# Substitutions in a minibinder against a DUF1795 domain-containing protein

The binder covered a surface formed by several β-strands, their neighboring loops and part of a helix. This surface belonged to the target, a DUF1795 domain-containing protein from a Deltaproteobacteria bacterium.

Target sequence: MVALALALLIAFPNTKATLELPDGWKQLERPTLVAAYESPGGALLAVTRTQVPNSDAWRTKKRDTYVAEVARGALASAKGAKETARKLGDANGVPTLDLELRRPDGSIIVLRYLLFRTYALALAIELPKGTDVSRAHAIARSFAPPKPE

Starting minibinder, 90 residues: MSEEFSEESVEGKELVSTVFASPKSDKDTLRVFFVFKLEDGTYELQIYTVDKKEFNLFSGKKFKLIEKKNFKTFDEAVEYVWDYIEKERQ

Computed backbone of the complex, before any changes:
Amino acid sequence: MVALALALLIAFPNTKATLELPDGWKQLERPTLVAAYESPGGALLAVTRTQVPNSDAWRTKKRDTYVAEVARGALASAKGAKETARKLGDANGVPTLDLELRRPDGSIIVLRYLLFRTYALALAIELPKGTDVSRAHAIARSFAPPKPE
Amino acid sequence: MSEEFSEESVEGKELVSTVFASPKSDKDTLRVFFVFKLEDGTYELQIYTVDKKEFNLFSGKKFKLIEKKNFKTFDEAVEYVWDYIEKERQ
């Protein structure tokens, strides 16, 4: 029997972002999330969208405020966690914010934000204690907007 | 019983924005803001509160509804959310 190993390219409606998931991840239906998935090893992935008013000037005048609000929301939602990594970047012309948060119980949250002009699209991967964080970062890096025209 | 998040709260609605923020007065509490687009083209904001110890990104089971409000436009709903957050940051 030939096993077909595929990375799924997932496109999110109304956002034009894509994500590559390894084989074995299954979709969950969660009405409070744009999308949700679970790995065979018990990792959970969520996609959310946050609309931000007055963000059309964020690249030049309000970028630090925009990033700060996004990061504040992430840390506010992460009970007892500490930020252990932060990286600002760019994906196809869209600023990105990558975070790693670690909870006291040893679980890890890998976060990647695509910071569009009028909204942020967030990917969160919750990993059980002892899970290989490097694979979660690889999945997070695949979360990207379309190439610019 | 107090109004908890339920699947009935979101039935037939399209989630278009989610925000999390803590009030300055209580850093152990999280506000969760959902903006939904309704079938009639209007927007419904639902504001929840939850203890951070009970917060779960994948489940609204512990969320307690504190406000529900309708708006004609998306921009109005978004402005209301951020004004709410700013008032609680004071």

All structures and binding effects described here were computed, not measured. In the starting model, the binder's first strand paired with the target backbone at Arg49, and its helix lay against target Gln51 and Pro53. Each trial modified the working design, the best so far, and was compared with it. Residues belong to the binder unless assigned to the target.

Trial 1. Following Phe20Leu, the complex showed greatly impaired predicted binding. Phe20, in the first strand, had only grazed target Ser77, yet the variant could not be placed reliably. So slight a contact did not explain the loss.

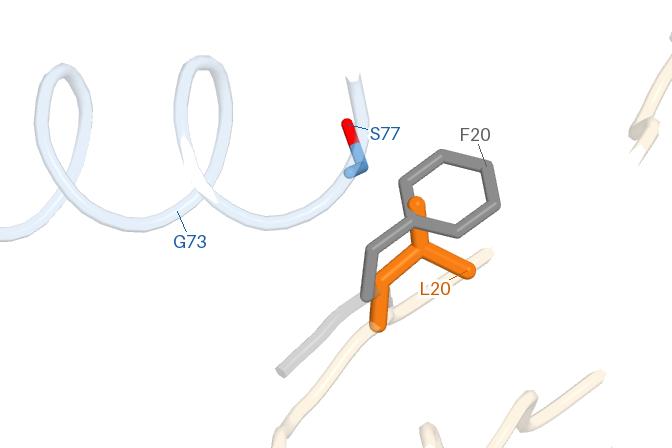
Phe20Leu near target Gly73 and Ser77, with the old side chain gray, the new one orange and target residues blue. In every panel, a dashed line is a polar contact in that particular model; the text goes by what most predictions agree on, which may be fewer bonds.

Trial 2. Once Leu15Phe + Leu30Ile was made, the modelled interaction was weakened. Both strand positions kept their partners: target Thr32 and Leu33 for residue 15, and target Ser77 for residue 30. Contacts shifted elsewhere, with Val16 gaining a backbone hydrogen bond to target Arg49 while Lys53 and Phe58 parted from target Lys79 and Glu126, respectively. The new shapes may have reseated the binder.

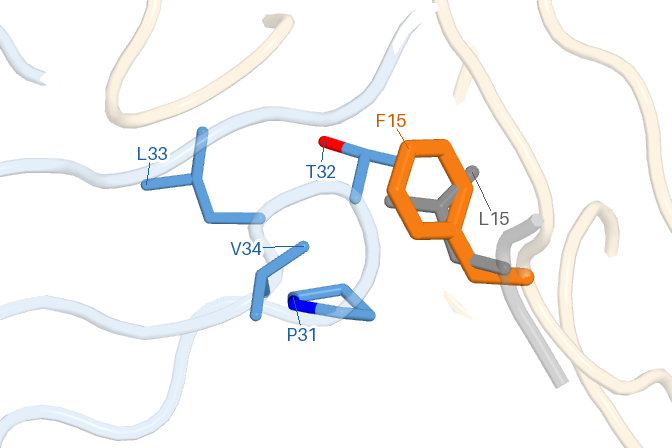
Leu15Phe beside target Pro31, Thr32, Leu33 and Val34.

Trial 3. Variant Leu30His suffered a large loss in predicted affinity. Leu30, in the second strand, had rested against target Ser77, and no dependable complex emerged with histidine. A rigid, polar ring probably suited this site poorly.

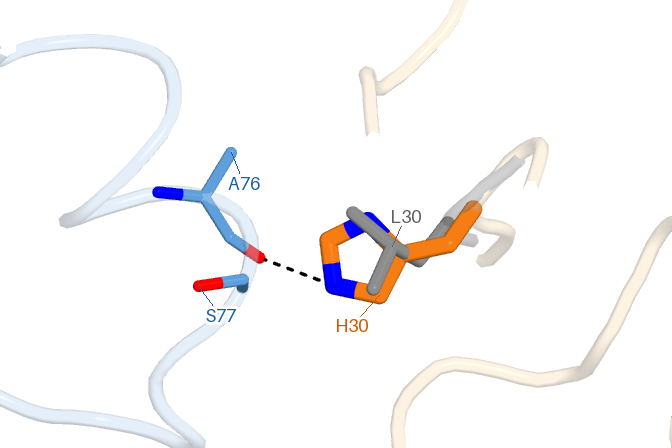
Leu30His beside target Ala76 and Ser77.

Trial 4. Due to Phe55His, the computed interaction was severely undermined. The loop residue Phe55 had also lain against target Ser77, and its replacement left the binding mode uncertain. Histidine is aromatic too, so phenylalanine's size or hydrophobicity seemed to matter.

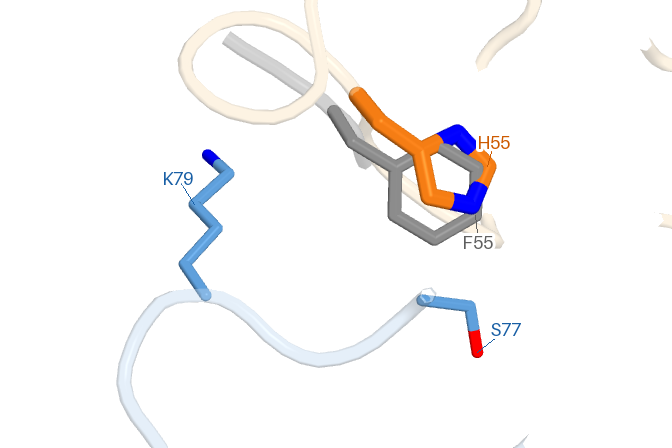
Phe55His near target Ser77 and Lys79.

Trial 5. The predicted effect of Lys52Arg on binding was strongly unfavorable. From its loop, Lys52 had touched target Ala76 and hydrogen-bonded to that residue's backbone. Arginine kept the charge but gave no credible placement, perhaps because its broad guanidinium group fitted poorly.

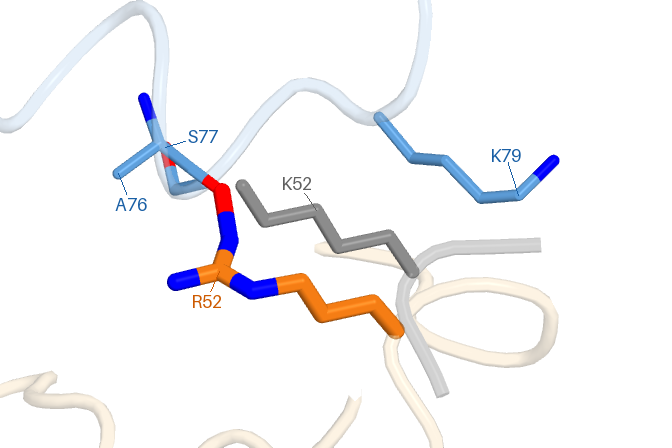
Lys52Arg near target Ala76, Ser77 and Lys79.

Trial 6. Following Glu14Asp + Leu38Asn, the complex showed improved predicted binding, and the variant became the working design. The shorter Asp14 gave up a hydrogen bond to target Asn14, while position 38, in the second strand, had no steady target contact before or after. A new salt bridge between Asp28 and target Lys79 may have helped, but neither substitution could be credited alone.

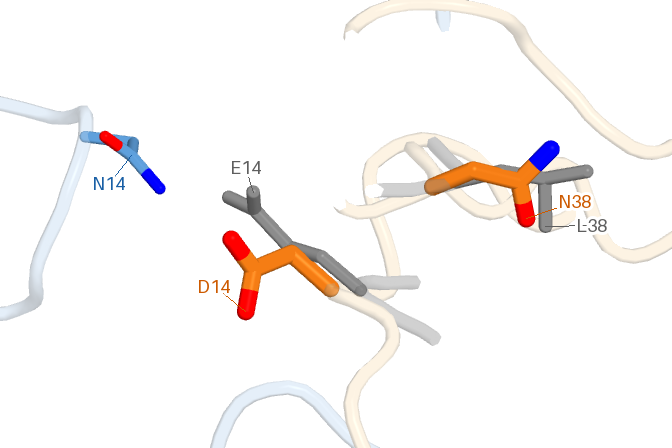
Glu14Asp + Leu38Asn, shown with target Asn14.

Trial 7. Once Glu79Pro was made, the modelled interaction was weakened. The glancing contacts of Glu79 with target Pro53 and Ser55 disappeared, and Phe58 lost touch with target Glu126. Proline lacks an amide hydrogen and probably disturbed the binder's helix.

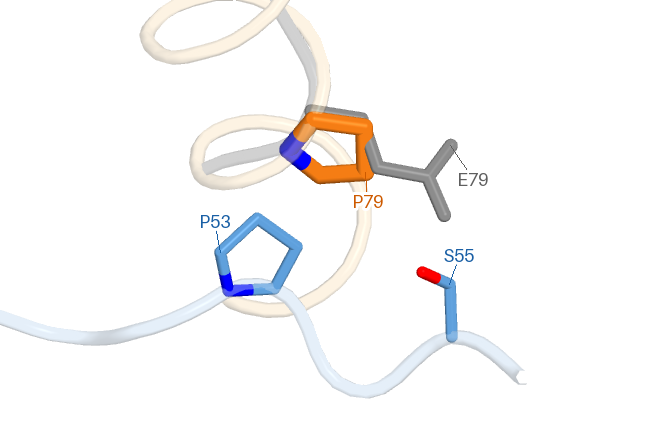
Glu79Pro near target Pro53 and Ser55.

Trial 8. Variant Phe58Ala + Glu79Leu showed a large drop in computed affinity. The loop residue Phe58 had nestled among target Leu33, Ala36, Leu44, Leu45, Ala46 and Glu126, whereas alanine reached only target Arg30 and Thr32. Leu57 also left target Ala46, although Leu79 settled against target Pro53. Removing the ring from a largely hydrophobic patch was the likelier cause, though it was not tested alone.

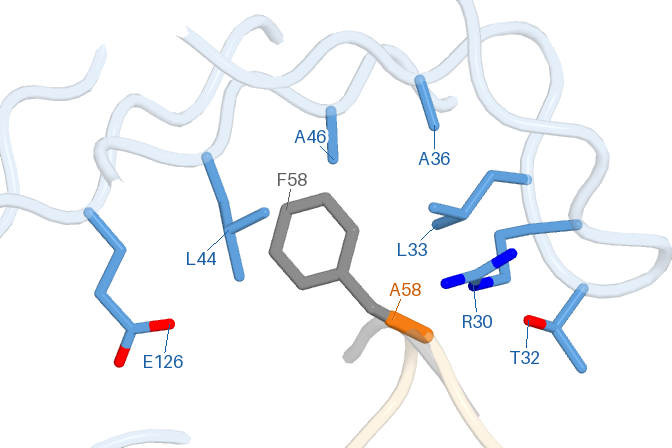
Phe58Ala among target residues including Leu33, Ala36, Leu44 and Ala46.

Trial 9. Due to Phe55His + Asp75Ala, the predicted interaction was greatly undermined, and the binder had no reliable position. Asp75, in the helix, had merely brushed target Asn54. Replacing it did not rescue Phe55His, which had already been damaging alone.

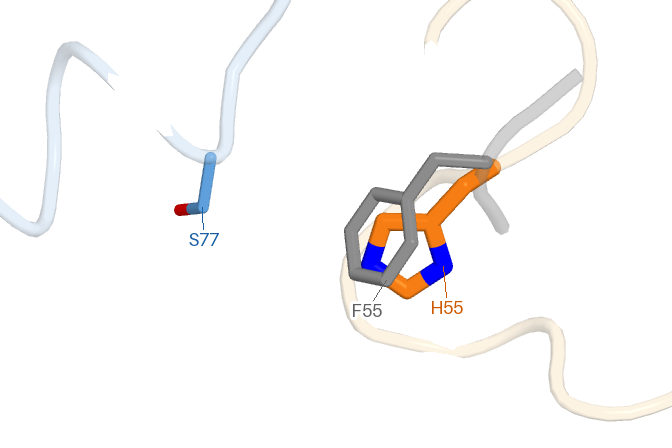
Phe55His beside target Ser77.

Trial 10. The computed effect of Leu15Met + Ser17Arg was strongly unfavorable. Leu15 had covered target Thr32 and Leu33, and Ser17 had hydrogen-bonded to the backbone of target Gln51. A long arginine might have crowded the paired strands, but no trustworthy structure was obtained to support this.

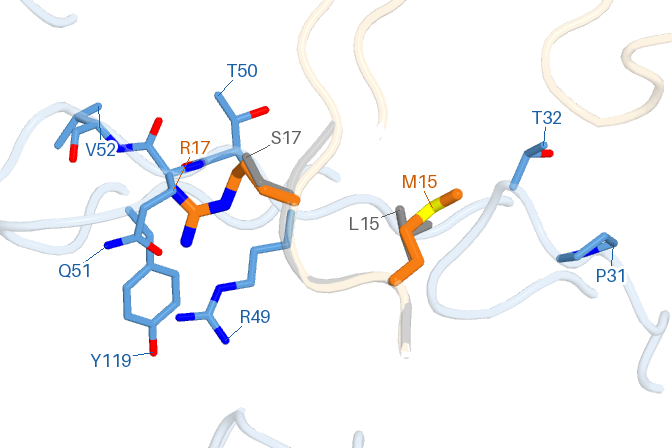
Leu15Met + Ser17Arg laid onto the earlier design's pose, near target Thr32, Arg49 and Gln51.

Trial 11. Following Phe5Tyr + Leu15Met, the complex showed impaired predicted binding. Both positions still touched target Thr32, but the loop residue Tyr5 lacked the contact with target Pro31, and Met15 that with target Leu33. Thinner nonpolar coverage of this target loop plausibly accounted for the decline.

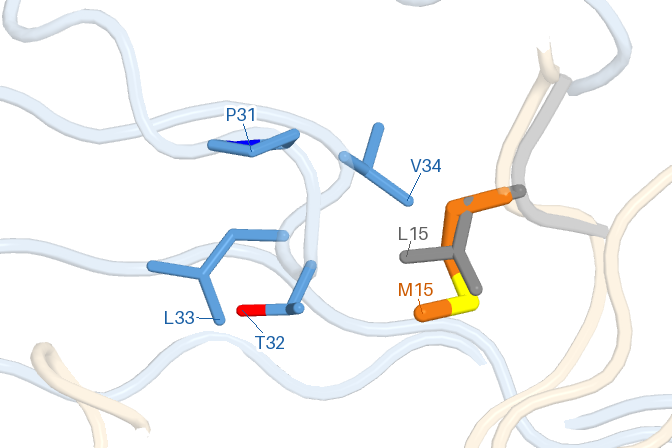
Leu15Met beside target Pro31, Thr32, Leu33 and Val34.

Trial 12. Once Thr18Tyr was made, the modelled interaction was severely weakened. The backbone of Thr18 had hydrogen-bonded to target Arg49 and Thr50, and the variant found no convincing orientation. Those bonds did not involve its side chain, so tyrosine's bulk may have obstructed the pairing.

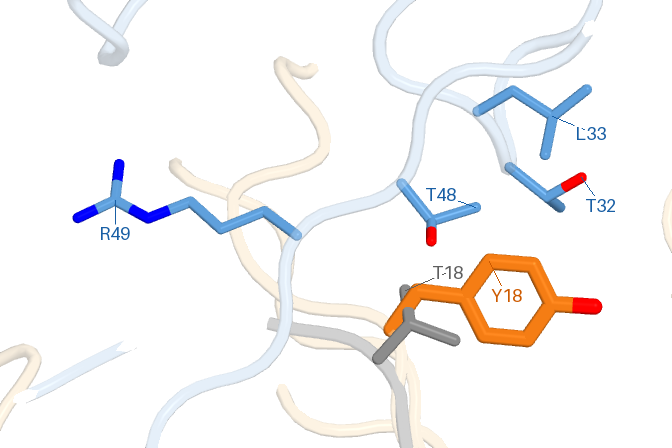
Thr18Tyr near target Thr32, Leu33, Thr48 and Arg49.

Trial 13. Variant Phe5Leu + Glu79Pro lost much predicted affinity and could not be positioned with confidence. The loss exceeded that from Glu79Pro alone, suggesting that leucine was a poor replacement for the Phe5 ring against target Pro31 and Thr32.

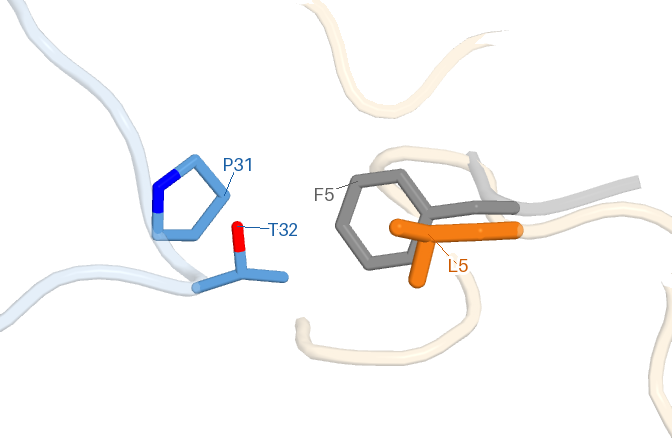
Phe5Leu beside target Pro31 and Thr32.

Trial 14. Due to Phe34Asp + Arg89Gln, the computed interaction was badly undermined, leaving its geometry uncertain. Phe34, in the second strand, had pressed against target Thr32. In the starting helix, Arg89 had formed a salt bridge with target Glu69 while lying near the like charge of target Arg72. Placing a carboxylate in a packing position was a plausible cause, though not an isolated one.

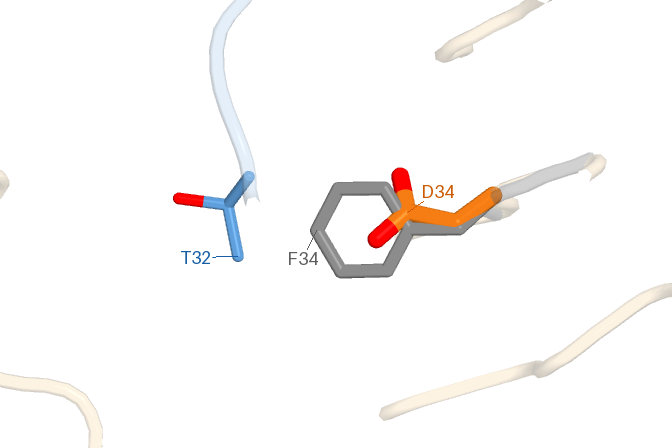
Phe34Asp laid onto the earlier design's pose, beside target Thr32.

Trial 15. The predicted effect of Phe5Leu + Phe58Leu was strongly unfavorable, and no well-defined complex resulted. Leucine preserved hydrophobicity but probably could not match the rings' coverage of target Thr32 or the patch around target Leu44. The two contributions could not be separated.

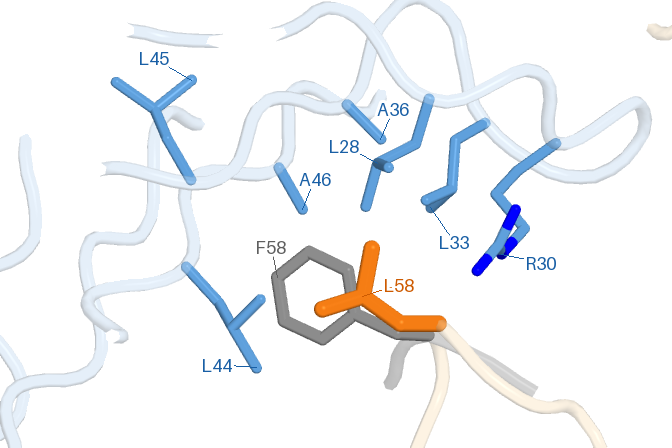
Phe58Leu among target residues including Leu33, Ala36, Leu44 and Leu45.

Trial 16. Following Leu15Ile, the complex showed improved predicted binding, and the substitution joined the working design. Isoleucine touched target Thr32 and Leu33 just as leucine had, so contacts alone did not explain the gain. Its β-branched side chain may have steadied the first strand.

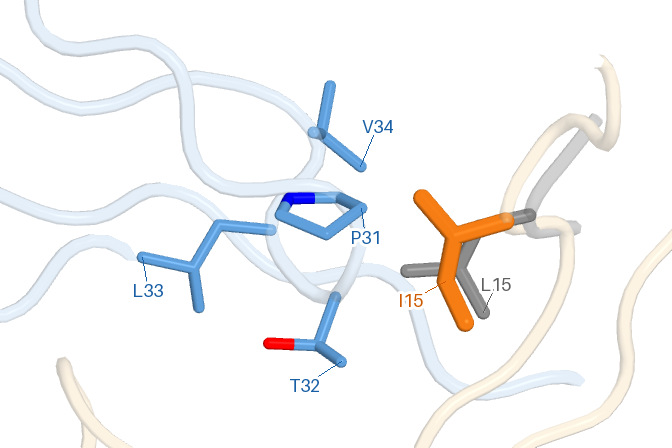
Leu15Ile beside target Pro31, Thr32, Leu33 and Val34.

Trial 17. Once Phe34Ile was made, the modelled interaction was greatly weakened, and the binder's placement became doubtful. Even a nonpolar replacement fared poorly, suggesting that the ring's size and shape mattered, either against target Thr32 or within the binder's fold.

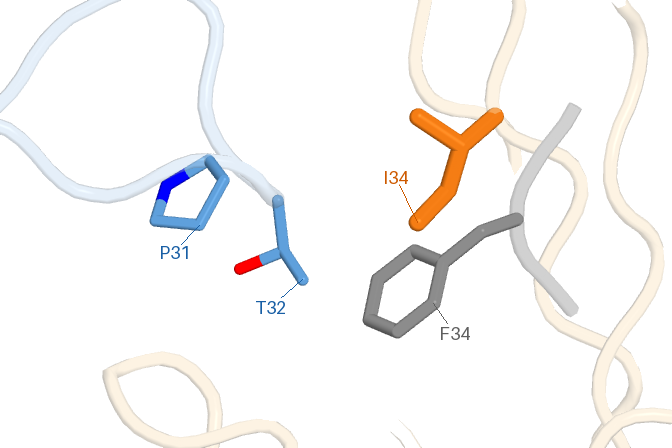
Phe34Ile near target Pro31 and Thr32.

Trial 18. Variant Ser17Asn + Leu57Ile showed a loss in computed affinity. Asn17 retained the hydrogen bond to the backbone of target Gln51. In the loop, Ile57 kept target Leu33 but no longer reached target Ala46, perhaps because isoleucine branches nearer the backbone.

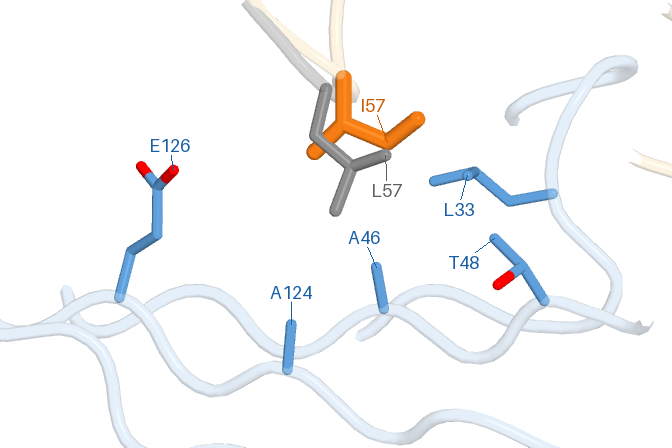
Leu57Ile near target Leu33, Ala46, Thr48, Ala124 and Glu126.

Trial 19. With Ser17Asn + Lys52Ala, the predicted interaction was essentially undisturbed, and the working design was kept. Asn17 again bonded to target Gln51. Ala52 touched target Lys79 but lost lysine's contacts with target Ala76, and Phe58 parted from target Ala36. Unless the substitutions offset each other, lysine's hydrogen bond was dispensable, and Leu57Ile was the likelier liability in trial 18.

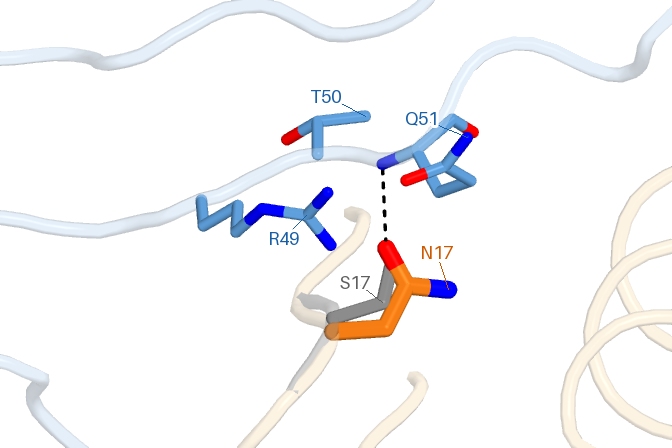
Ser17Asn beside target Arg49, Thr50 and Gln51.

The best design overall came from trial 16 and carried Glu14Asp + Leu15Ile + Leu38Asn. Its predicted binding was far better than that of the starting design, and its interface was modelled with confidence.

Final sequence: MSEEFSEESVEGKDIVSTVFASPKSDKDTLRVFFVFKNEDGTYELQIYTVDKKEFNLFSGKKFKLIEKKNFKTFDEAVEYVWDYIEKERQ

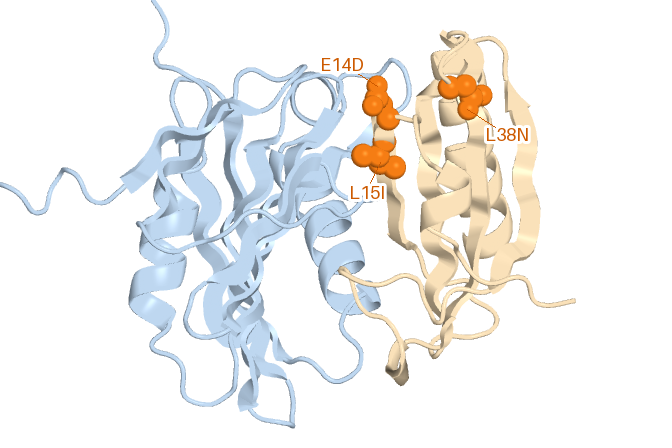
The final complex, with the target pale blue, the binder pale orange and side chains that differ from the start as orange spheres.

The predictions favored a binder that paired a strand with target Arg49 to Gln51 and surrounded it with closely fitting nonpolar side chains. In that strand, they preferred isoleucine at 15, a small polar residue at 17, threonine at 18 and phenylalanine at 20. Beyond it, they favored Leu57 and Phe58 on the patch around target Leu33 and Ala46, the rings of Phe5 and Phe34 against target Thr32, and Leu30 and Phe55 against target Ser77. Phe74, Val78 and Trp82 covered target Gln51 and Pro53 but were never varied. The predictions argued against smaller or more polar replacements for the tested phenylalanines, histidine at 30, a bulky ring at 18, arginine at 52 and proline within the helix.